A nanobody against a TfoX N-terminal domain

The site posed a problem of mixed chemistry. Aromatic and methionine side chains, which suit nonpolar partners, lay near a tail rich in lysine and arginine, whose charges need water or polar partners. The target was a TfoX N-terminal domain-containing protein from an Ardenticatenales bacterium, and the binder was a nanobody. All structures and binding effects described here were computed, not measured.

Target: MTTSEEQYEEVVDELVFTEQVTPGKAFGMPCLYANGYLFAGLEAGELVMKLPEPERTRALKLPGASLFDPSGRDMPMREWVQVPVQHAALWNELAHAALAYIRSFPPKPPRTKRGKAEG

Starting nanobody: EVQLVESGGGLVQPGGSLRLSCAASGVDVSGLVGGWFRQAPGKGREFVATHGSEGSYGRTNYADSVKGRFTISRDNAGNSVYLQMNSLRAEDTAVYYCLFETDPFDTDAPNVEYWGQGTQVTVSS

Co-folded model of the target and the binder:
Amino acid sequence: MTTSEEQYEEVVDELVFTEQVTPGKAFGMPCLYANGYLFAGLEAGELVMKLPEPERTRALKLPGASLFDPSGRDMPMREWVQVPVQHAALWNELAHAALAYIRSFPPKPPRTKRGKAEG
Amino acid sequence: EVQLVESGGGLVQPGGSLRLSCAASGVDVSGLVGGWFRQAPGKGREFVATHGSEGSYGRTNYADSVKGRFTISRDNAGNSVYLQMNSLRAEDTAVYYCLFETDPFDTDAPNVEYWGQGTQVTVSS
């Protein structure tokens, strides 16, 4: 395991066991869900999180942090911040802020399914 | 009403190619994840590929069994998703289903999951 994977697993372990957070994957990215929504993950050795203000602005001031741009085409996602592993000491604090943010949303509505959902 | 219509399936020899198309009507799919799943006789439905929405900037993901051989693409103006299948093998024989569903990064969208009727792909030796 790389250093970033080890640090991410520490965040996962804390949140999964203490906070009713579900690990999963989105587009192959290891990620975390709460309240039915994706709120954090590990992309290219960096912690990616949906953060509220003022935490988003504070995180973006960290050296090497940036808005998450998964396409690489300079089309960053508005509320999503990537934080390099050099700031792993802050990862738990930031992940808790992201968790609190996603928990402020109404529960994800029941899924509307149409067509042949199961074979 | 929402409808997804697959086309492009058929009978093909091993090593051949097919291009599947899925056209959606009754909903704008540009904000949804598009994808393909398949189901072989006697097996569960398995993931093949997904193509992210405009909000996730078109991220793609593939099952390991199809990487390098299959390419998912989409045409938002045509409200469609496609699967280019090259180097086909007998084990690719299945009914292929297209899917449009809510983008996991999008907290503002309705929570939806739309499936097509399926199109048969048969790779015979």
């Amino acid at each position: 395991m790389t250093t970033s994977e080890e640090q991410y697993e520490e965040v996962v372990d804390e949140l999964v066991f203490t906070e009713q957070v579900t690990p999963g994957k989105a587009f192959g990215m290891p990620c975390l869900y709460a309240n039915g929504y994706l709120f954090a993950g590990l992309e290219a050795g960096e912690l990616v999180m949906k953060l509220p203000e003022p935490e988003r602005t504070r995180a973006l001031k960290l050296p090497g942090a940036s808005l998450f741009d998964p396409s690489g085409r300079d089309m960053p996602m508005r509320e999503w911040v990537q934080v390099p592993v050099q700031h792993a000491a802050l990862w738990n604090e930031l992940a808790h802020a992201a968790l609190a943010y996603i928990r402020s949303f109404p529960p994800k509505p029941p899924r509307t399914k149409r067509g042949k959902a199961e074979g | 009403e929402v409808q997804l219509v697959e086309s492009g399936g058929g009978l093909v020899q091993p090593g051949g190619s097919l291009r599947l198309s899925c056209a959606a009507s009754g909903v704008d799919v540009s904000g949804l994840v598009g994808g393909w799943f398949r189901q072989a006789p006697g097996k569960g439905r398995e993931f093949v590929a997904t193509h992210g929405s405009e909000g996730s900037y078109g991220r793609t993901n593939y099952a390991d069994s199809v990487k390098g051989r299959f390419t998912i693409s989409r045409d938002n103006a045509g409200n469609s998703v496609y699967l280019q299948m090259n180097s086909l093998r007998a084990e690719d024989t299945a009914v292929y289903y297209c899917l449009f569903e809510t983008d996991p990064f999008d907290t503002d969208a309705p929570n939806v999951e739309y499936w097509g009727q399926g199109t048969q792909v048969t790779v015979s030796s």

Numbering ran sequentially along each chain, without an antibody scheme. Every replacement was made in the nanobody, on the best version so far, called the working design.

Design 1. E113R+Y114F changed CDR3. E113 had formed a salt bridge with target R111 and backbone hydrogen bonds with target T112 and R114, while Y114 lay against that R114. The modelled interface deteriorated, and no reliable binding position emerged. Putting a positive charge beside the basic tail was a plausible cause, though Y114F was not tested separately.

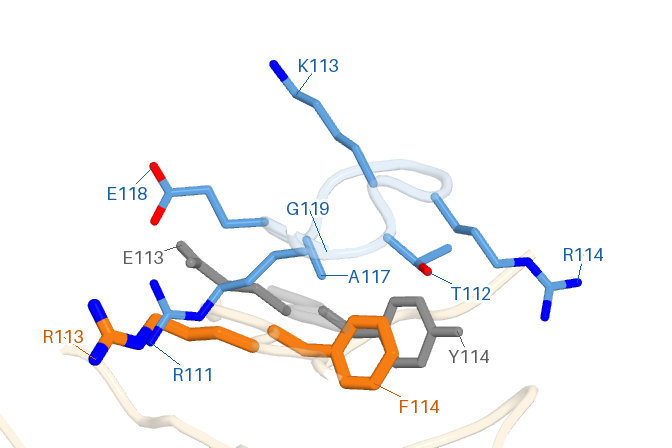
E113R+Y114F near target R111, T112, K113 and R114, with old side chains gray, new ones orange and target residues blue. Only one of the repeated predictions is pictured each time, with dashes for its possible hydrogen bonds; some don't hold up in repeat predictions, and the text doesn't count them.

Design 2. Y57K+D108P involved a CDR2 tyrosine that touched target P70, S71, M75, P76 and M77, and a CDR3 aspartate with no stable partner. The calculation favored the pair, which entered the working design. K57 retained target P70, M75 and M77, and P108 met target F105. Nearby, binder T107 reached target I102, and binder A109 gained a backbone hydrogen bond to target Y37. Proline may have steadied the loop while supplying a nonpolar surface.

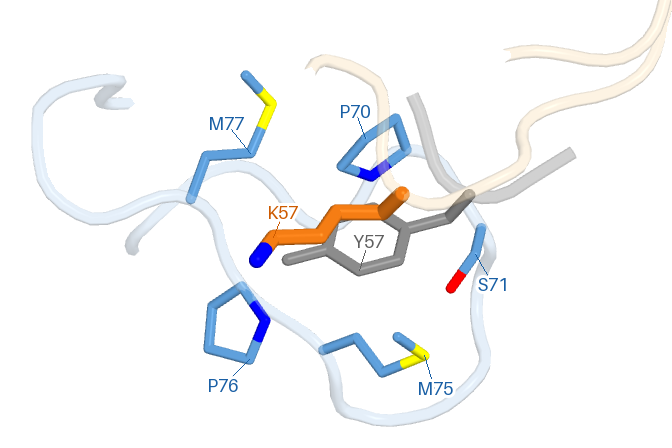
Y57K beside target P70, S71, M75, P76 and M77.

Design 3. In S56T+N111F, the CDR2 serine had rested on target F27. The CDR3 asparagine had followed the target's tail from K108 to T112, hydrogen-bonding to R111 and the backbone of P109 and T112. By the model, this design was far less likely to bind, and its placement was uncertain. Phenylalanine lacks asparagine's small polar amide, which may have mattered.

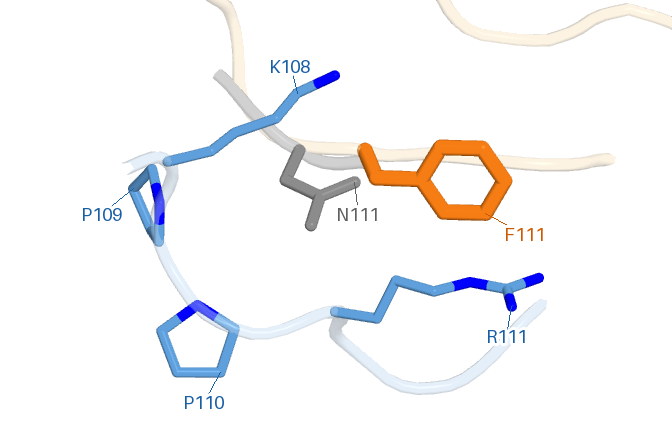
N111F beside target K108, P109, P110 and R111.

Design 4. R59G+P108G+A109F replaced CDR2's R59, which touched target F27 and P70 and paired with target E43, along with the CDR3 residues contacting target F105 and Y37. The combination was computed to be strongly unfavorable, with no dependable geometry. Glycine could not supply the salt bridge, and the two glycines may also have loosened the loops.

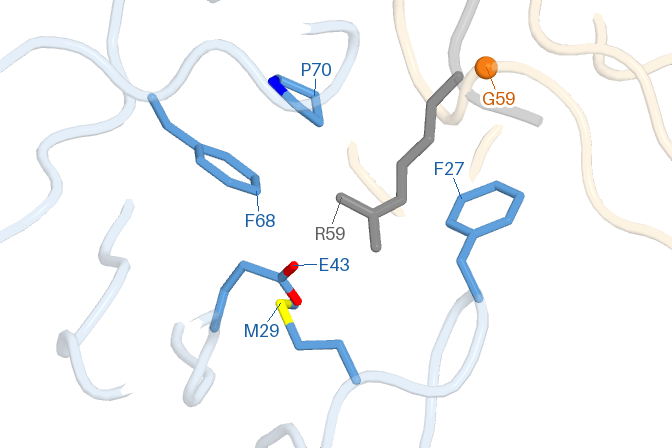
R59G near target F27, E43, F68 and P70.

Design 5. K57Y+P108D+V112I restored two starting residues, replacing those that touched target P70, M75, M77 and F105. In CDR3, V112 had only grazed target R111 and T112. The calculation disfavored the set. Y57 reached only target M77, D108 found no lasting partner, and I112 stayed peripheral. Binder S56, R59 and F105 left target F27, although binder T50 gained it. This supported the value of K57 and P108 together, without separating them.

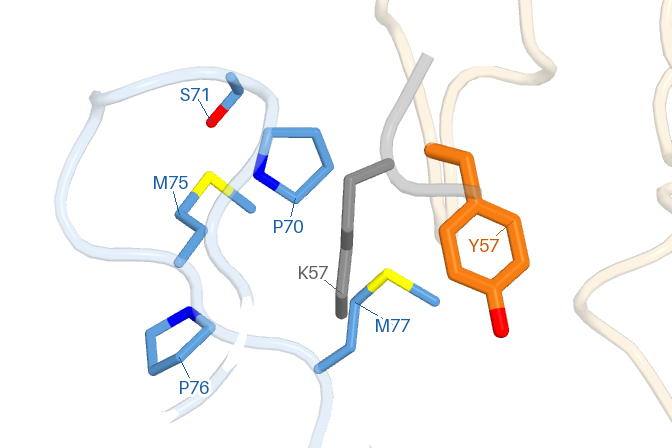
K57Y beside target P70, M75, P76 and M77.

Design 6. T107S+E113R+Y114F repeated the replacements facing target R111 and R114, and shortened a CDR3 threonine nestled among target Y37, K50, I102 and F105. The modelled interface deteriorated sharply, leaving no trustworthy arrangement. Loss of threonine's methyl group may have compounded the charge repulsion suspected in design 1.

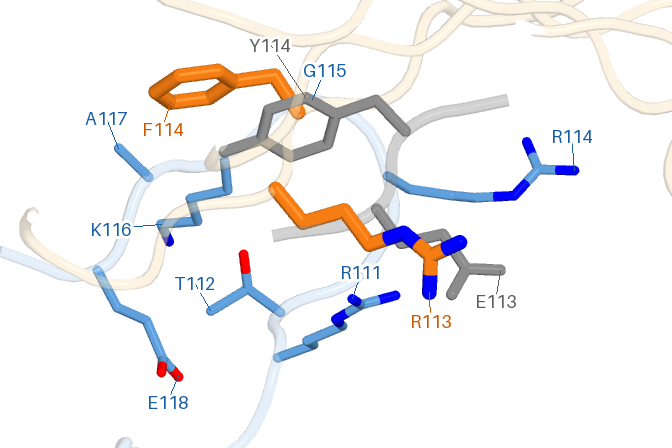
E113R+Y114F near target R111, T112, R114 and K116.

Design 7. R59K+N111K put lysines in place of the partner of target E43 and the amide bonded to the target's tail. The result was much less likely to bind, by the model, and could not be positioned reliably. Lysine keeps arginine's charge but not its flat, hydrogen-bonding head, and at binder position 111 it may have been repelled by target K108 and R111.

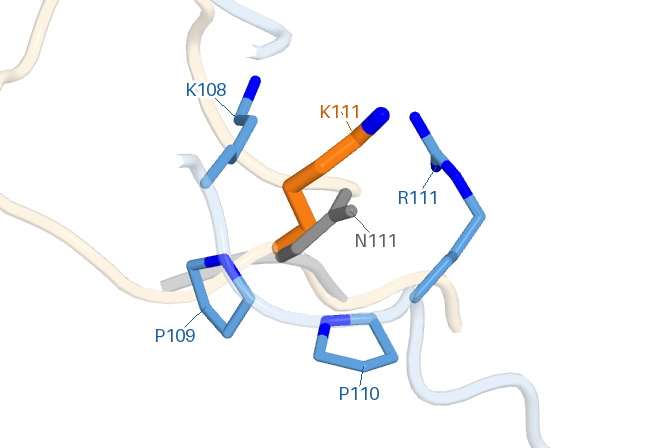
N111K, overlaid on the earlier design's pose, beside target K108, P109, P110 and R111.

Design 8. R59Y+F105Y+P108Y introduced three tyrosines. R59 had paired with target E43, and P108 had touched target F105. The binder's own F105, in CDR3, had sat among target F27, M29, L38, F68, M77 and W80. The trio was computed to be unfavorable. Y105 kept those neighbors and added a backbone hydrogen bond with target W80, while Y108 hydrogen-bonded to target E79 and Y101. However, Y59 lost the salt bridge, binder K57 left target P70, and binder T107 left target I102. The new contacts apparently did not repay the losses.

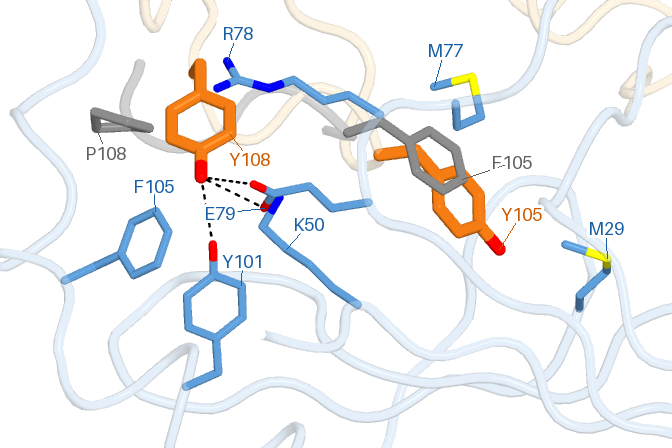
F105Y+P108Y among target M29, K50, M77, E79, Y101 and F105.

Design 9. K57Y+A109P+N111D altered residues facing the target's M75 and M77, its Y37, and its tail, respectively. The calculation strongly disfavored them and settled on no clear complex. Proline has no backbone NH to donate, and aspartate lacks asparagine's side-chain donor. Either could have broken a hydrogen bond, even though a negative charge would seem to suit the tail.

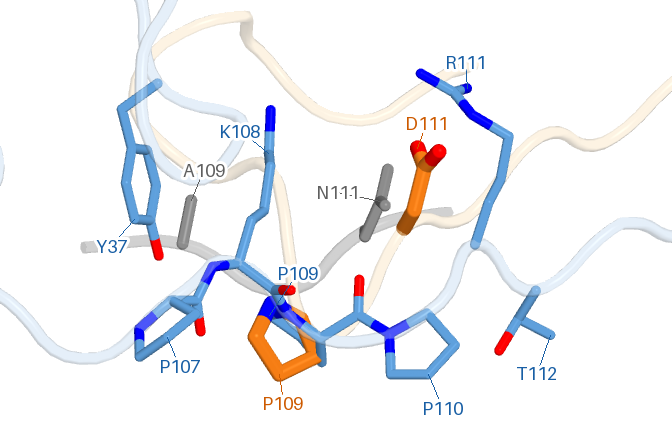
N111D+A109P, overlaid on the earlier design's pose, near target Y37, K108, P109 and R111.

Design 10. V33T+R59I+N111Y changed a CDR1 valine on target F27, plus the partners of target E43 and P109. The modelled interface deteriorated greatly. T33 and I59 still touched target F27, but the E43 salt bridge vanished, and Y111 merely leaned on target R111 without hydrogen bonds. The nanobody shifted, and its E113 also lost its salt bridge. New framework contacts farther along the tail seemed a poor substitute for these polar anchors.

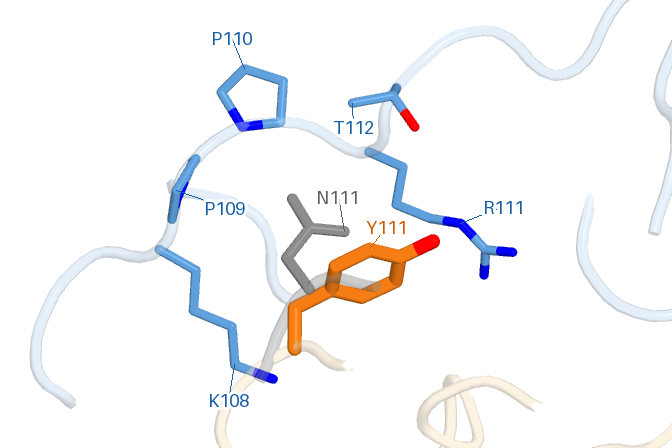
N111Y beside target K108, P109, P110, R111 and T112.

Design 11. G52R+G55A+N111L replaced two CDR2 glycines that brushed target F27 and M77, and the asparagine along the tail. By the model, binding became far less likely, with no credible placement. Leucine resembles asparagine in size but cannot form its side-chain hydrogen bonds. Crowding from R52 was another possible cause.

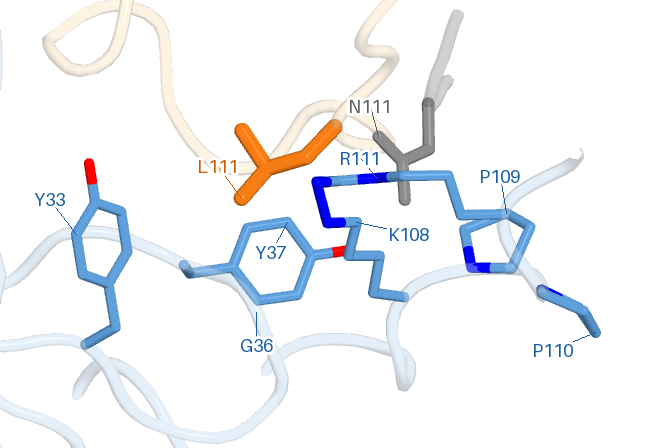
N111L near target Y37, K108, P109 and R111.

Design 12. S56Y+R59L+N111W involved two residues on target F27, one also paired with target E43, and the amide beside target P109. These replacements were computed to be highly unfavorable, and the complex was poorly defined. Added nonpolar bulk probably could not stand in for the salt bridge and hydrogen bonds.

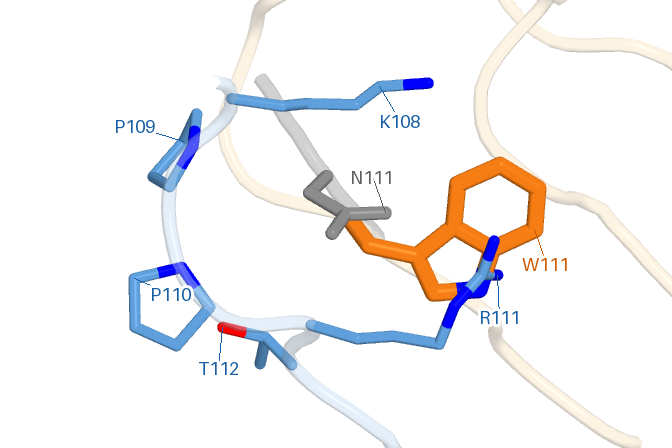
N111W, overlaid on the earlier design's pose, beside target K108, P109, P110 and R111.

Design 13. T107S+P108I+N111R changed the CDR3 stretch that ran from target Y37 and F105 to the tail. The calculation disfavored it heavily and gave no firm geometry. Reduced packing, a looser loop and an arginine facing basic residues were all possible reasons, and none was isolated.

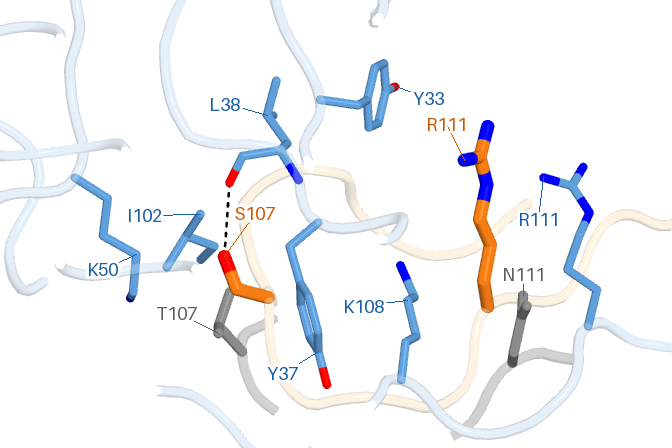
N111R+T107S near target Y37, K50, I102, K108 and R111.

Design 14. G55I+D106R+V112I changed one CDR2 and two CDR3 residues at the rim, which had only skimmed target M77, Y37, and R111 and T112, respectively. The modelled interface improved, and all three joined the working design. The new side chains remained peripheral, although binder R59 gained a hydrogen bond to the backbone of target P70. Their own contacts did not explain the gain.

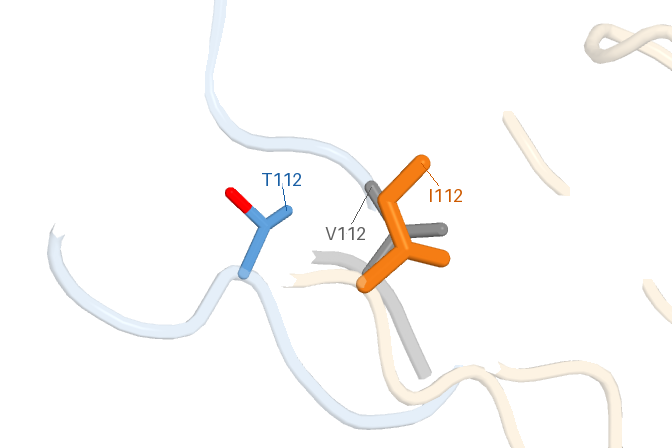
V112I beside target T112.

Design 15. R59Q+P104L+A109G replaced the arginine bonded to target F27, P70 and E43, a CDR3 proline against target A26 and F27, and the alanine bonded to target Y37. The model made this design much less likely to bind and left its position unresolved. Neutral glutamine cannot form a salt bridge, and the other replacements may have made CDR3 too flexible.

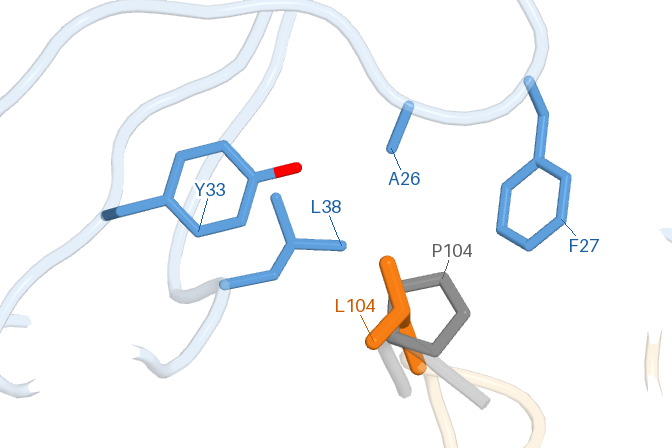
P104L near target A26, F27, Y33 and L38.

Design 16. In V33A+T102P+T107I, V33 had touched target F27, CDR3's T102 had grazed target K108, and T107 had lain among target Y37, K50, I102 and F105. The set was computed to be favorable and was kept. I107 held those neighbors and also reached target W80. A33 drew back from target F27 as binder T50 and D103 met it, and P102 had no persistent partner. Isoleucine probably filled the largely nonpolar pocket better, while proline may have stiffened the loop, but the credit could not be divided.

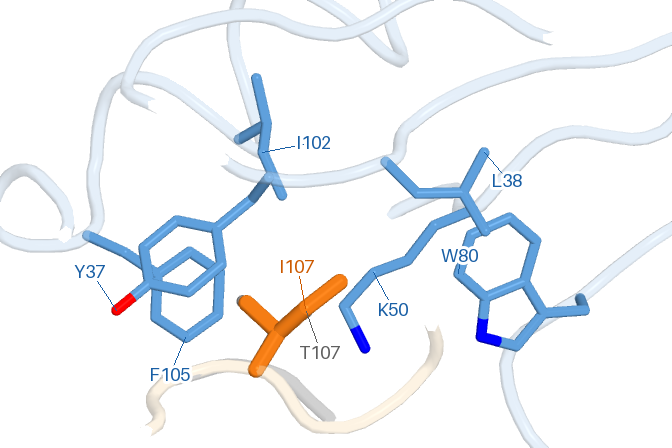
T107I among target Y37, L38, K50, W80, I102 and F105.

Design 16 was the best overall, carrying V33A+G55I+Y57K+T102P+D106R+T107I+D108P+V112I. Its modelled interface was confidently placed and greatly improved over the start.

Final nanobody: EVQLVESGGGLVQPGGSLRLSCAASGVDVSGLAGGWFRQAPGKGREFVATHGSEISKGRTNYADSVKGRFTISRDNAGNSVYLQMNSLRAEDTAVYYCLFEPDPFRIPAPNIEYWGQGTQVTVSS

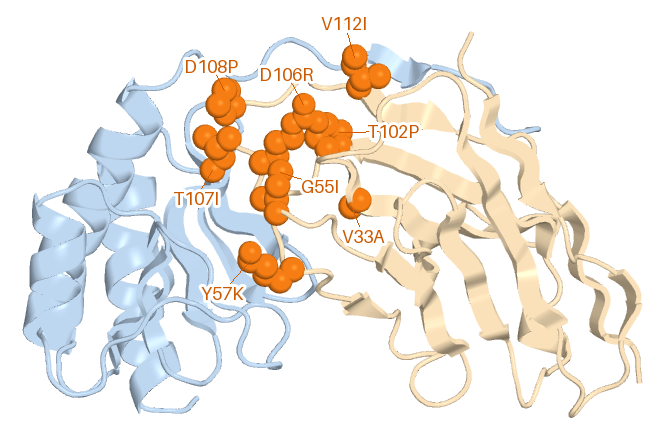
The final complex, with the target pale blue, the binder pale orange and side chains that differ from the start as orange spheres.

On the target's nonpolar face, the predictions favored binder P104 against target A26 and F27, and binder F105 among target F27, L38, F68, M77 and W80. They also favored a branched nonpolar side chain at binder position 107 near target Y37 and W80, proline at 108 against target F105, and lysine at 57 along the target's methionines.

The favored polar anchors were binder R59 for target E43, a small amide at binder position 111 for the tail's backbone, and an acid at 113 for target R111. Backbone hydrogen bonds from binder A109, E113 and W115 completed the interface.

The calculation disfavored every design that replaced binder R59, A109, N111 or E113, or that trimmed T107 to serine. Because replacements always came in groups, these preferences remained inferences. Taken together, the predictions favored snug nonpolar packing with the polar anchors intact, and argued against trading those anchors for aromatic bulk or placing positive charge at binder positions 111 and 113.